Side-chain changes in a minibinder against a bacterial DUF3788 family protein

Target sequence: MPDGFHGSKEEWEKLEAPLVEIDELLQNFARENNMKLVKNYHNWPCRHLRWIKDIPKLIEIALEDKELMTFRVWICTFHDIEQKRFWKHATLKSNVSFPEIRDNLAEILADSKKMLESWSAKGLKFAGEINK

Starting binder, 93 residues: SDEEFVNFVKDFLKKFEKGEVTEEEFEKFLQTIEERLFFIILKVKNGKKVAKKVIKKLMNLVEKYLKDTKDQFAYRLLMTMLDLLLEYIDENE

The two are predicted to dock like this:
């Protein structure tokens, strides 16, 4: 239980338990793709897969509604200033059950990675032209 | 200057904590932050050394003023952005 969590240890363990079920799969995906697994960022039940060697990007799977035990899949990256935005993000899944995450995890991760790589490639090209 | 930028962020976050910031003003603030941080990314990609002090100061300000606000998405978004940038700098030194 993170020190900043506003609740009991029992409540924390219940909220995080679904994410613990997929940790081995997330660690394997992170290893295979040269990403880093970060757990419970800022005292909330979540998992980050961070790819930072080239352009910073991440995949987040997080608890969204603790009463309904629903989850969110969110991705973000830095990208070029084509639209005067350096930060690009999208919610890929919202208010979904944990079984929907668990049973489709491989597809979710692959689609997330593909989308992030597409965004980063465009961003790098534009930024390089500005500095020339 | 870095000092002026840090003070700008501090003043904005104080207003945000008081509920005095519209959604449009928050989006413009994000654009300002993103533009400044973008040049840090360019320095790192060009092999230049970057001091992390400004980023850490910004994270401290976001923690101080946003950690306990109703809009936890804003808090998490800003902290994620800054932390990802810090990690990027560390991995590319």
């Amino acid at each position: 239980m993170p020190d900043g969590f506003h609740g009991s240890k029992e409540e924390w363990e219940k909220l995080e338990a679904p994410l613990v079920e997929i940790d081995e799969l997330l660690q394997n995906f992170a290893r295979e793709n040269n990403m880093k697994l970060v757990k419970n960022y800022h005292n909330w039940p979540c998992r980050h897969l961070r790819w930072i060697k080239d352009i910073p990007k991440l995949i987040e799977i997080a608890l969204e509604d603790k009463e309904l035990m629903t989850f969110r899949v969110w991705i973000c990256t830095f990208h070029d200033i084509e639209q005067k935005r350096f930060w690009k993000h999208a919610t890929l899944k919202s208010n979904v059950s944990f079984p929907e995450i668990r049973d489709n995890l491989a597809e979710i991760l692959a689609d997330s990675k593909k989308m992030l790589e597409s965004w980063s490639a465009k961003g790098l090209k534009f930024a390089g032209e500005i500095n020339k | 200057s870095d000092e002026e930028f840090v003070n700008f962020v501090k003043d904005f976050l104080k207003k945000f904590e008081k509920g005095e910031v519209t959604e449009e003003e928050f989006e413009k603030f994000l654009q300002t932050i993103e533009e400044r941080l973008f040049f840090i990314i360019l320095k790192v990609k060009n092999g230049k050394k970057v001091a992390k002090k400004v980023i850490k100061k910004l994270m401290n300000l976001v923690e101080k003023y946003l950690k306990d606000t109703k809009d936890q998405f804003a808090y998490r978004l800003l902290m994620t952005m800054l932390d990802l940038l810090l990690e990027y700098i560390d991995e590319n030194e």

The site was a face of the target's strands and the adjoining loops. Binder helix 4 ran from the target's Y41, H42 and W44, across R50, L58 and F78, to the loop around I52 and P56. Binder helix 2 lay against the target's R85, F86 and W87. All structures and binding effects described here came from computation, not measurement. Each round altered the parent sequence, meaning the best design up to that point.

Round 1 changed the binder by M81R, with no net effect on predicted binding. In helix 4, methionine had rested against the target's F78 and W87, and arginine kept only W87. The binder settled differently, bringing its L85 onto F78 while its E34 lost a salt bridge to target R85. The substitution was not kept.

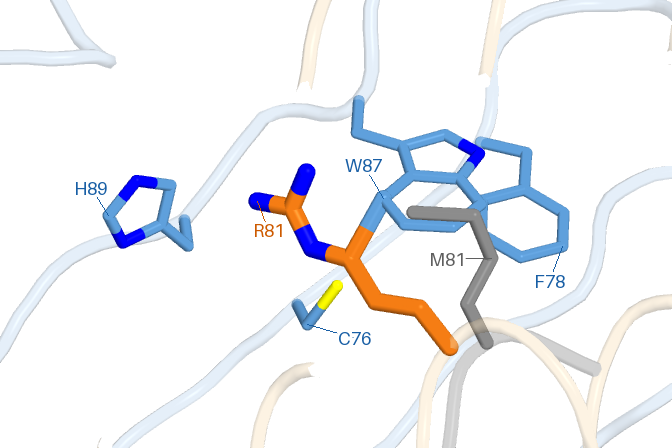
M81R near target F78, W87 and H89, with the old side chain gray, the new one orange and target residues blue. In every panel, a dashed line is a polar contact in that particular model; the text goes by what most predictions agree on, which may be fewer bonds.

Round 2 tried E34T, which was predicted to make binding much stronger. Threonine gave up the glutamate's salt bridge to target R85, but kept F86 and W87 and added F78. Nearby in helix 2, binder E27 gained a hydrogen bond to target H89, and Q31 one to the backbone of W87. A short, uncharged side chain probably suited this aromatic patch and let the helix sit more snugly. E34T entered the parent sequence.

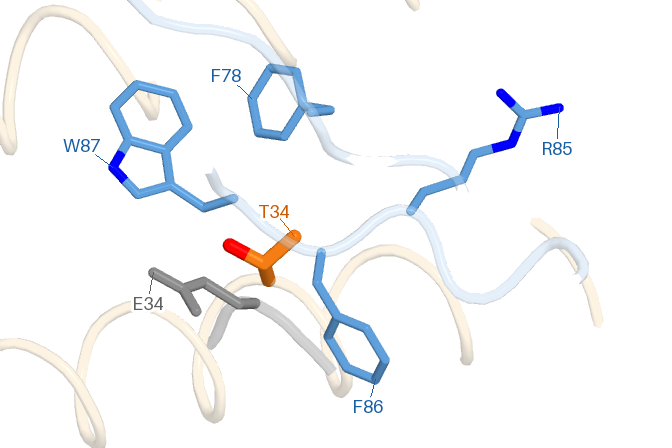
E34T with target F78, R85, F86 and W87.

In round 3, the modelled result of E63A/L85R was a large loss of binding. Alanine in helix 3 could not make the glutamate's hydrogen bond to target H42. Arginine at 85 still met target F78, but the binder moved, and its T34 and F38 came away from that ring. Either the missing bond or the charge beside an aromatic surface could have been responsible. The pair was dropped.

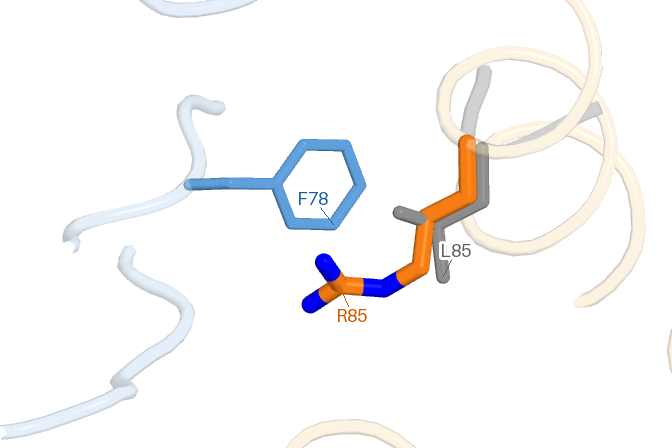
L85R beside target F78.

Round 4 tested L85I, which was predicted to bind about as well as the parent sequence. Isoleucine lay against target F78 as leucine had, suggesting that either aliphatic shape could cover the ring. Leucine stayed.

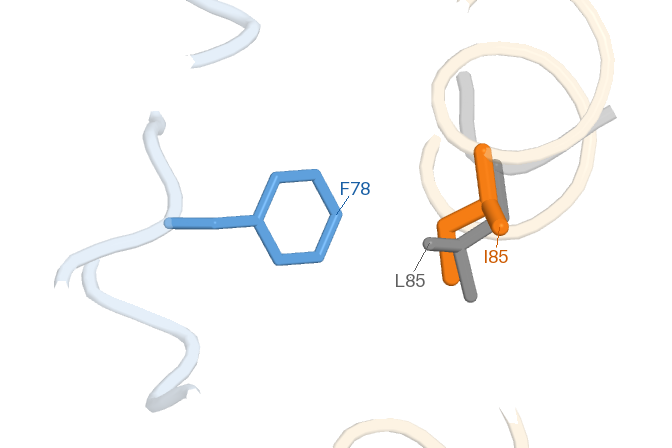
L85I beside target F78.

The E63P variant of round 5 was predicted to bind less strongly. Like alanine, proline lost the hydrogen bond to target H42, and this time no other contact changed. That pointed to a useful role for the glutamate, although proline may also have strained helix 3. E63 was retained.

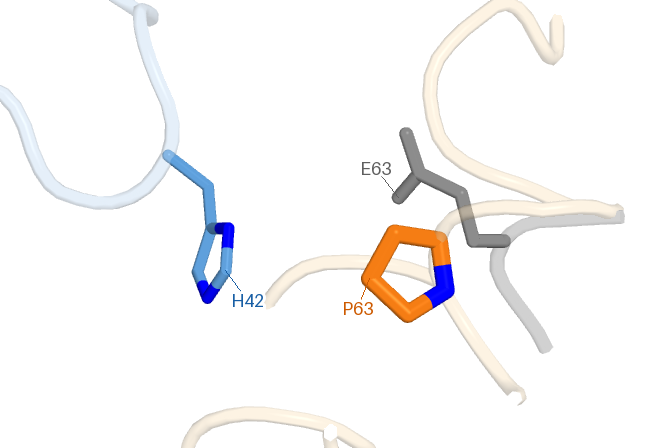
E63P near target H42.

In round 6, E35K/T80V left the binder sticking to the target much as before, by prediction. Binder position 35 touched target F86 with either charge. In helix 4, valine at 80 kept W74 and exchanged L58 for Y41 and H48. Neither the charge reversal nor the removal of a hydroxyl appeared critical, though their effects could have cancelled. Neither was adopted.

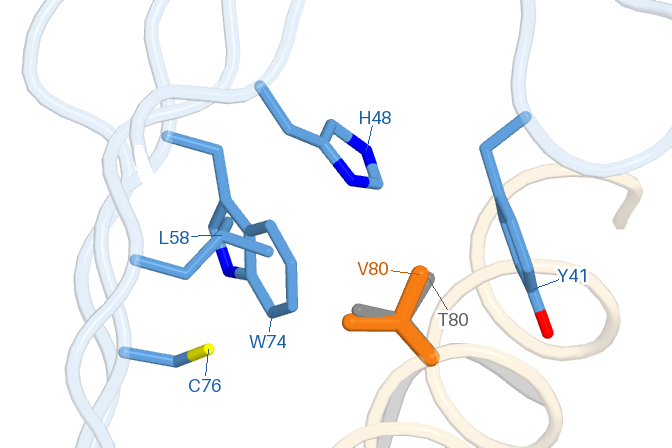
T80V among target Y41, H48, L58, W74 and C76.

Round 7 introduced L77Y, and computed binding was impaired. Leucine in helix 4 had nestled among the target's W74, W87 and H89. Tyrosine gained a hydrogen bond to R72 but held only W74 of that group, while binder F73 left W74 and Y75 lost its bond to target H42. The larger, more polar ring seemed to fit poorly and disturb its neighbors, so leucine remained.

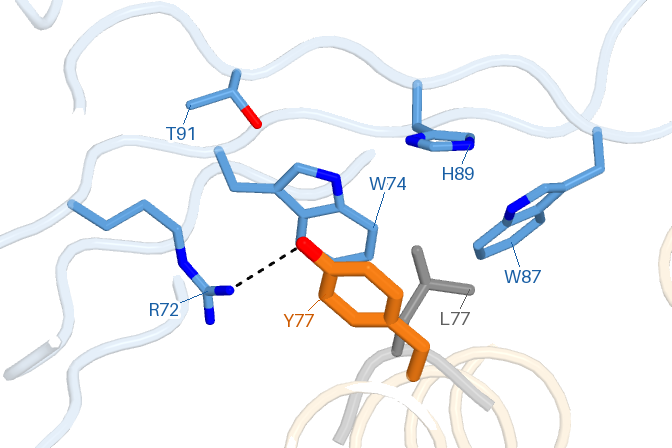
L77Y with target R72, W74, W87, H89 and T91.

Round 8 combined Q31K/M81R, for which the prediction was much weaker binding. Lysine lost the glutamine's hydrogen bond to the target's W87 backbone and only grazed F86. Arginine at 81 again left F78, and it bonded to target H89 as binder E27 lost its own bond there. M81R alone had been neutral, which cast suspicion on Q31K, but that test had preceded E34T and the new hydrogen bonds from helix 2. Both substitutions were discarded.

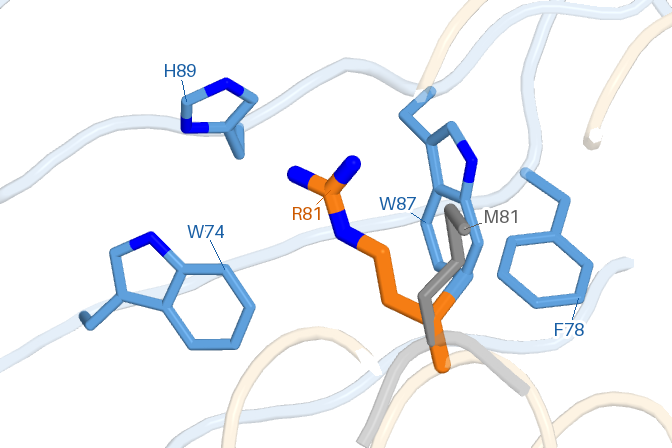
M81R with target W74, F78, W87 and H89.

With L30Y/F38M in round 9, the expected result was a loss of binding. Tyrosine at 30 kept target W87 and bonded to H89, apparently displacing binder E27. Methionine at 38 met target F126 in place of F78, giving up a contact between two aromatic rings. The two helix 2 changes could not be weighed separately, and neither was kept.

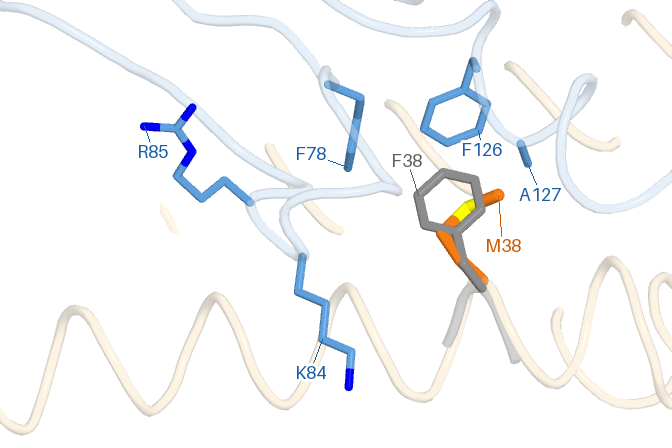
F38M with target F78, K84, R85, F126 and A127.

Round 10 made F73M, a worse predicted binder than the parent sequence. Phenylalanine in helix 4 had lain against both R72 and W74 of the target, whereas methionine reached only R72. A flat ring was probably better able to span the arginine and the indole than a flexible chain. F73 stayed.

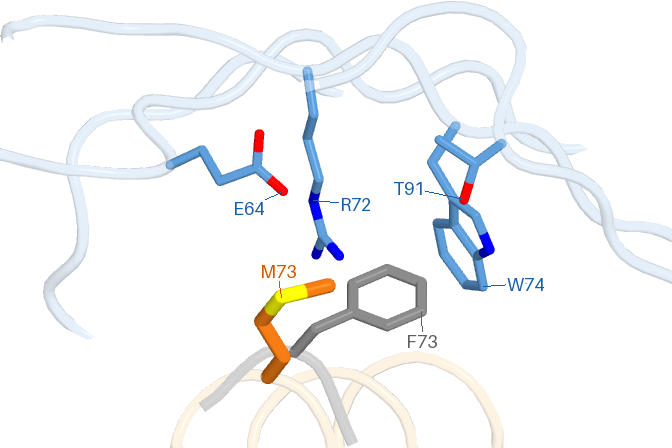
F73M with target E64, R72, W74 and T91.

The L84F variant of round 11 was expected to bind about as strongly as the parent sequence. Phenylalanine kept the leucine's contacts with target R50, L58 and F78 and extended to P56, K57 and W87. Further along helix 4, however, binder E87 lost a salt bridge to target K36, and both E87 and E91 left I52. The extra bulk seemed to trade one set of contacts for another, and it was not carried forward.

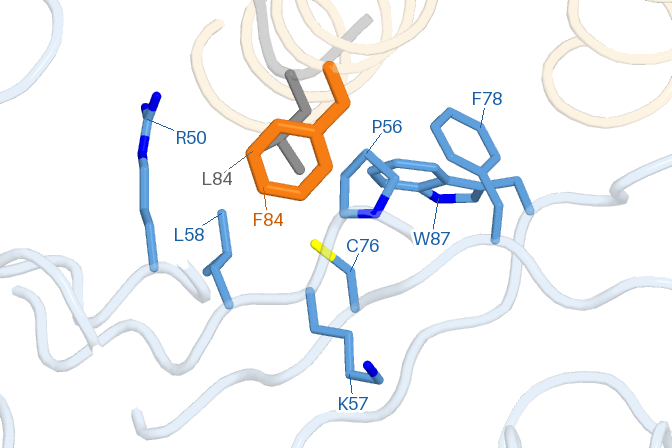
L84F among target R50, P56, K57, L58, F78 and W87.

In round 12, L42D/E91R made the binder stick more tightly in the model. Leucine at 42 had made no lasting contact in the parent sequence, while aspartate formed a salt bridge with target R85. Near the end of helix 4, glutamate at 91 had only touched I52. Arginine lay along I52, K53 and P56 and hydrogen bonded to the backbone of W51, K53 and D54, plausibly because its guanidinium suited the loop's carbonyl oxygens. Either could have supplied the gain, and both joined E34T in the parent sequence.

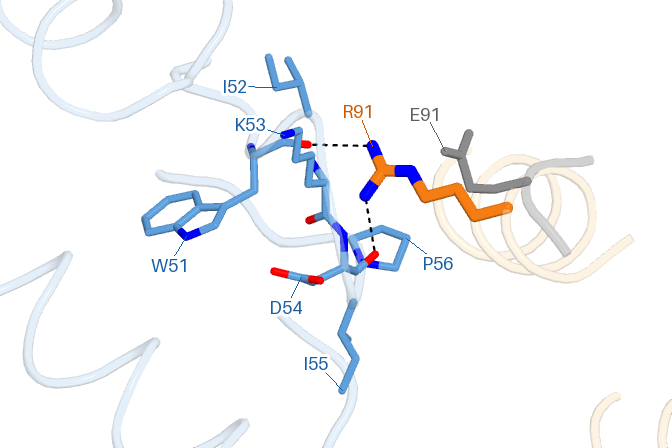
E91R at the target segment from W51 to P56, with the old binder overlaid on the new pose.

Round 13 brought E35R/D42S, and a large impairment of predicted binding followed. Serine removed the salt bridge to target R85, while arginine at 35 brushed that same residue with a like charge. In helix 4, binder R76 also lost its salt bridge to target E60. A less acidic helix 2 may have matched R85 poorly, though neither substitution was tested alone. The parent sequence stood.

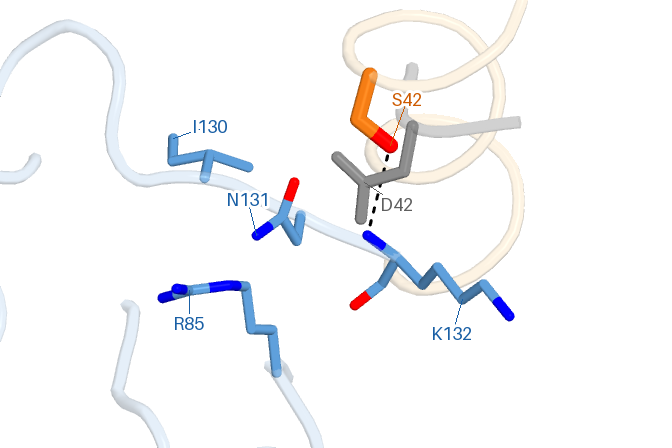
D42S with target R85, I130, N131 and K132.

In round 14, Q31H/F73L was computed to make binding much weaker. Histidine touched target F86 but, like lysine earlier, lacked the bond to the W87 backbone. Leucine at 73, like methionine, kept R72 and lost W74. Binder R76 also came close to the similarly charged target R72. The result fitted a preference for glutamine and phenylalanine here without showing which mattered more, and both were retained.

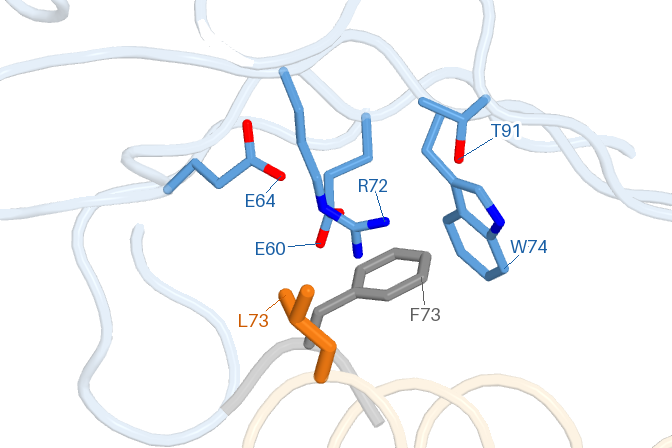
F73L with target E60, E64, R72, W74 and T91.

Round 15 applied D83Y/L84V, with a large loss of binding as the modelled result. Tyrosine at 83 still touched target Y41 and R50, but replaced the salt bridge to R50 with a hydrogen bond and lost the bond to Y41. The shorter valine held P56 and F78 but no longer reached L58 or W87. Binder Y75 also detached from target H42. Lost charge pairing and thinner hydrophobic contact were both plausible causes, and the pair was rejected.

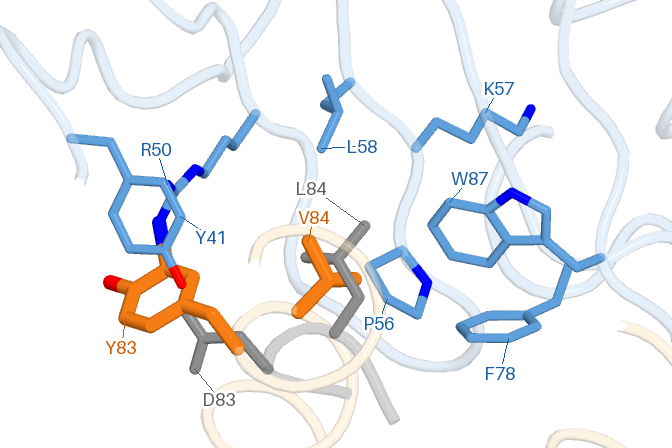
D83Y/L84V with target Y41, R50, P56, K57, L58, F78 and W87.

The I41V variant of round 16 was a worse binder than the parent sequence in the prediction. Neither residue at this helix 2 position held on to the target, so direct contacts did not explain the result. Binder R91 lost its contact with target I52 and its bond to the K53 backbone, hinting at an indirect effect on how the helices sat. I41 remained.

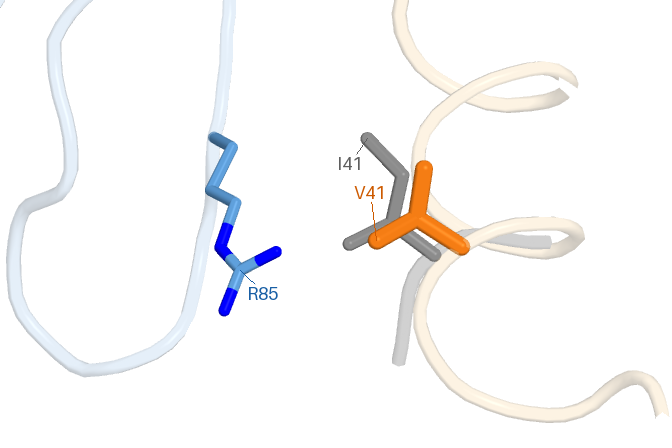
I41V with target R85.

The E27D/L77F variant of round 17 was predicted to bind far less strongly. Aspartate kept the hydrogen bond to target H89 and added contacts with A127 and the G128 backbone, while phenylalanine touched H89 as well as W74. Yet binder Q31 lost its bond to the W87 backbone and T34 left F86. As with tyrosine, a ring at 77 may have crowded the interface, though the shorter acid could also have pulled helix 2 out of place. Neither was kept.

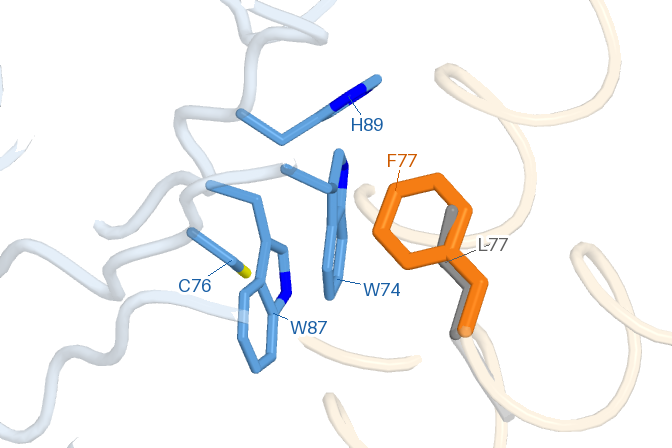
L77F with target W74, C76, W87 and H89.

The best design overall was E34T/L42D/E91R, with a confidently modelled interface and much stronger predicted binding than the starting binder.

Its sequence: SDEEFVNFVKDFLKKFEKGEVTEEEFEKFLQTITERLFFIIDKVKNGKKVAKKVIKKLMNLVEKYLKDTKDQFAYRLLMTMLDLLLEYIDRNE

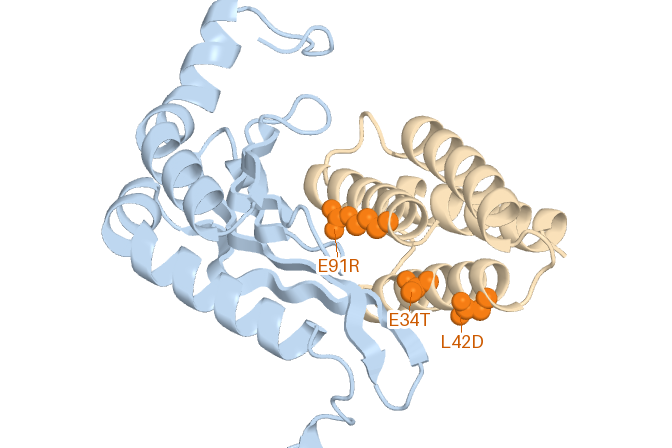
The whole final complex, with the target pale blue, the binder pale orange and side chains that differ from the start as orange spheres.

The predictions favored a hydrophobic center on binder helix 4, with an aromatic ring at 73 against target R72 and W74, leucine at 77, leucine or phenylalanine at 84, and leucine or isoleucine at 85 over F78. On helix 2 they favored a small, uncharged threonine at 34 beside the target's aromatic patch, the clearest single gain, along with isoleucine at 41. Around this center, they favored E63 for its bond to target H42 in the designs where it was tested. Evidence from paired substitutions also supported E27 at target H89, Q31 at the W87 backbone, F38 on F78, acids at 42 and 83 facing R85 and R50, and arginine at 91 along the I52 loop.

The changes to avoid, on these predictions, were aromatic rings at 77, loss of the ring at 73 and proline at 63. Less certainly, so were a smaller residue at 84, a charge at 85, positive charge near target R85, and side chains that competed with binder E27 for H89. Added contacts tended not to help when they came at the cost of existing ones elsewhere along the helices.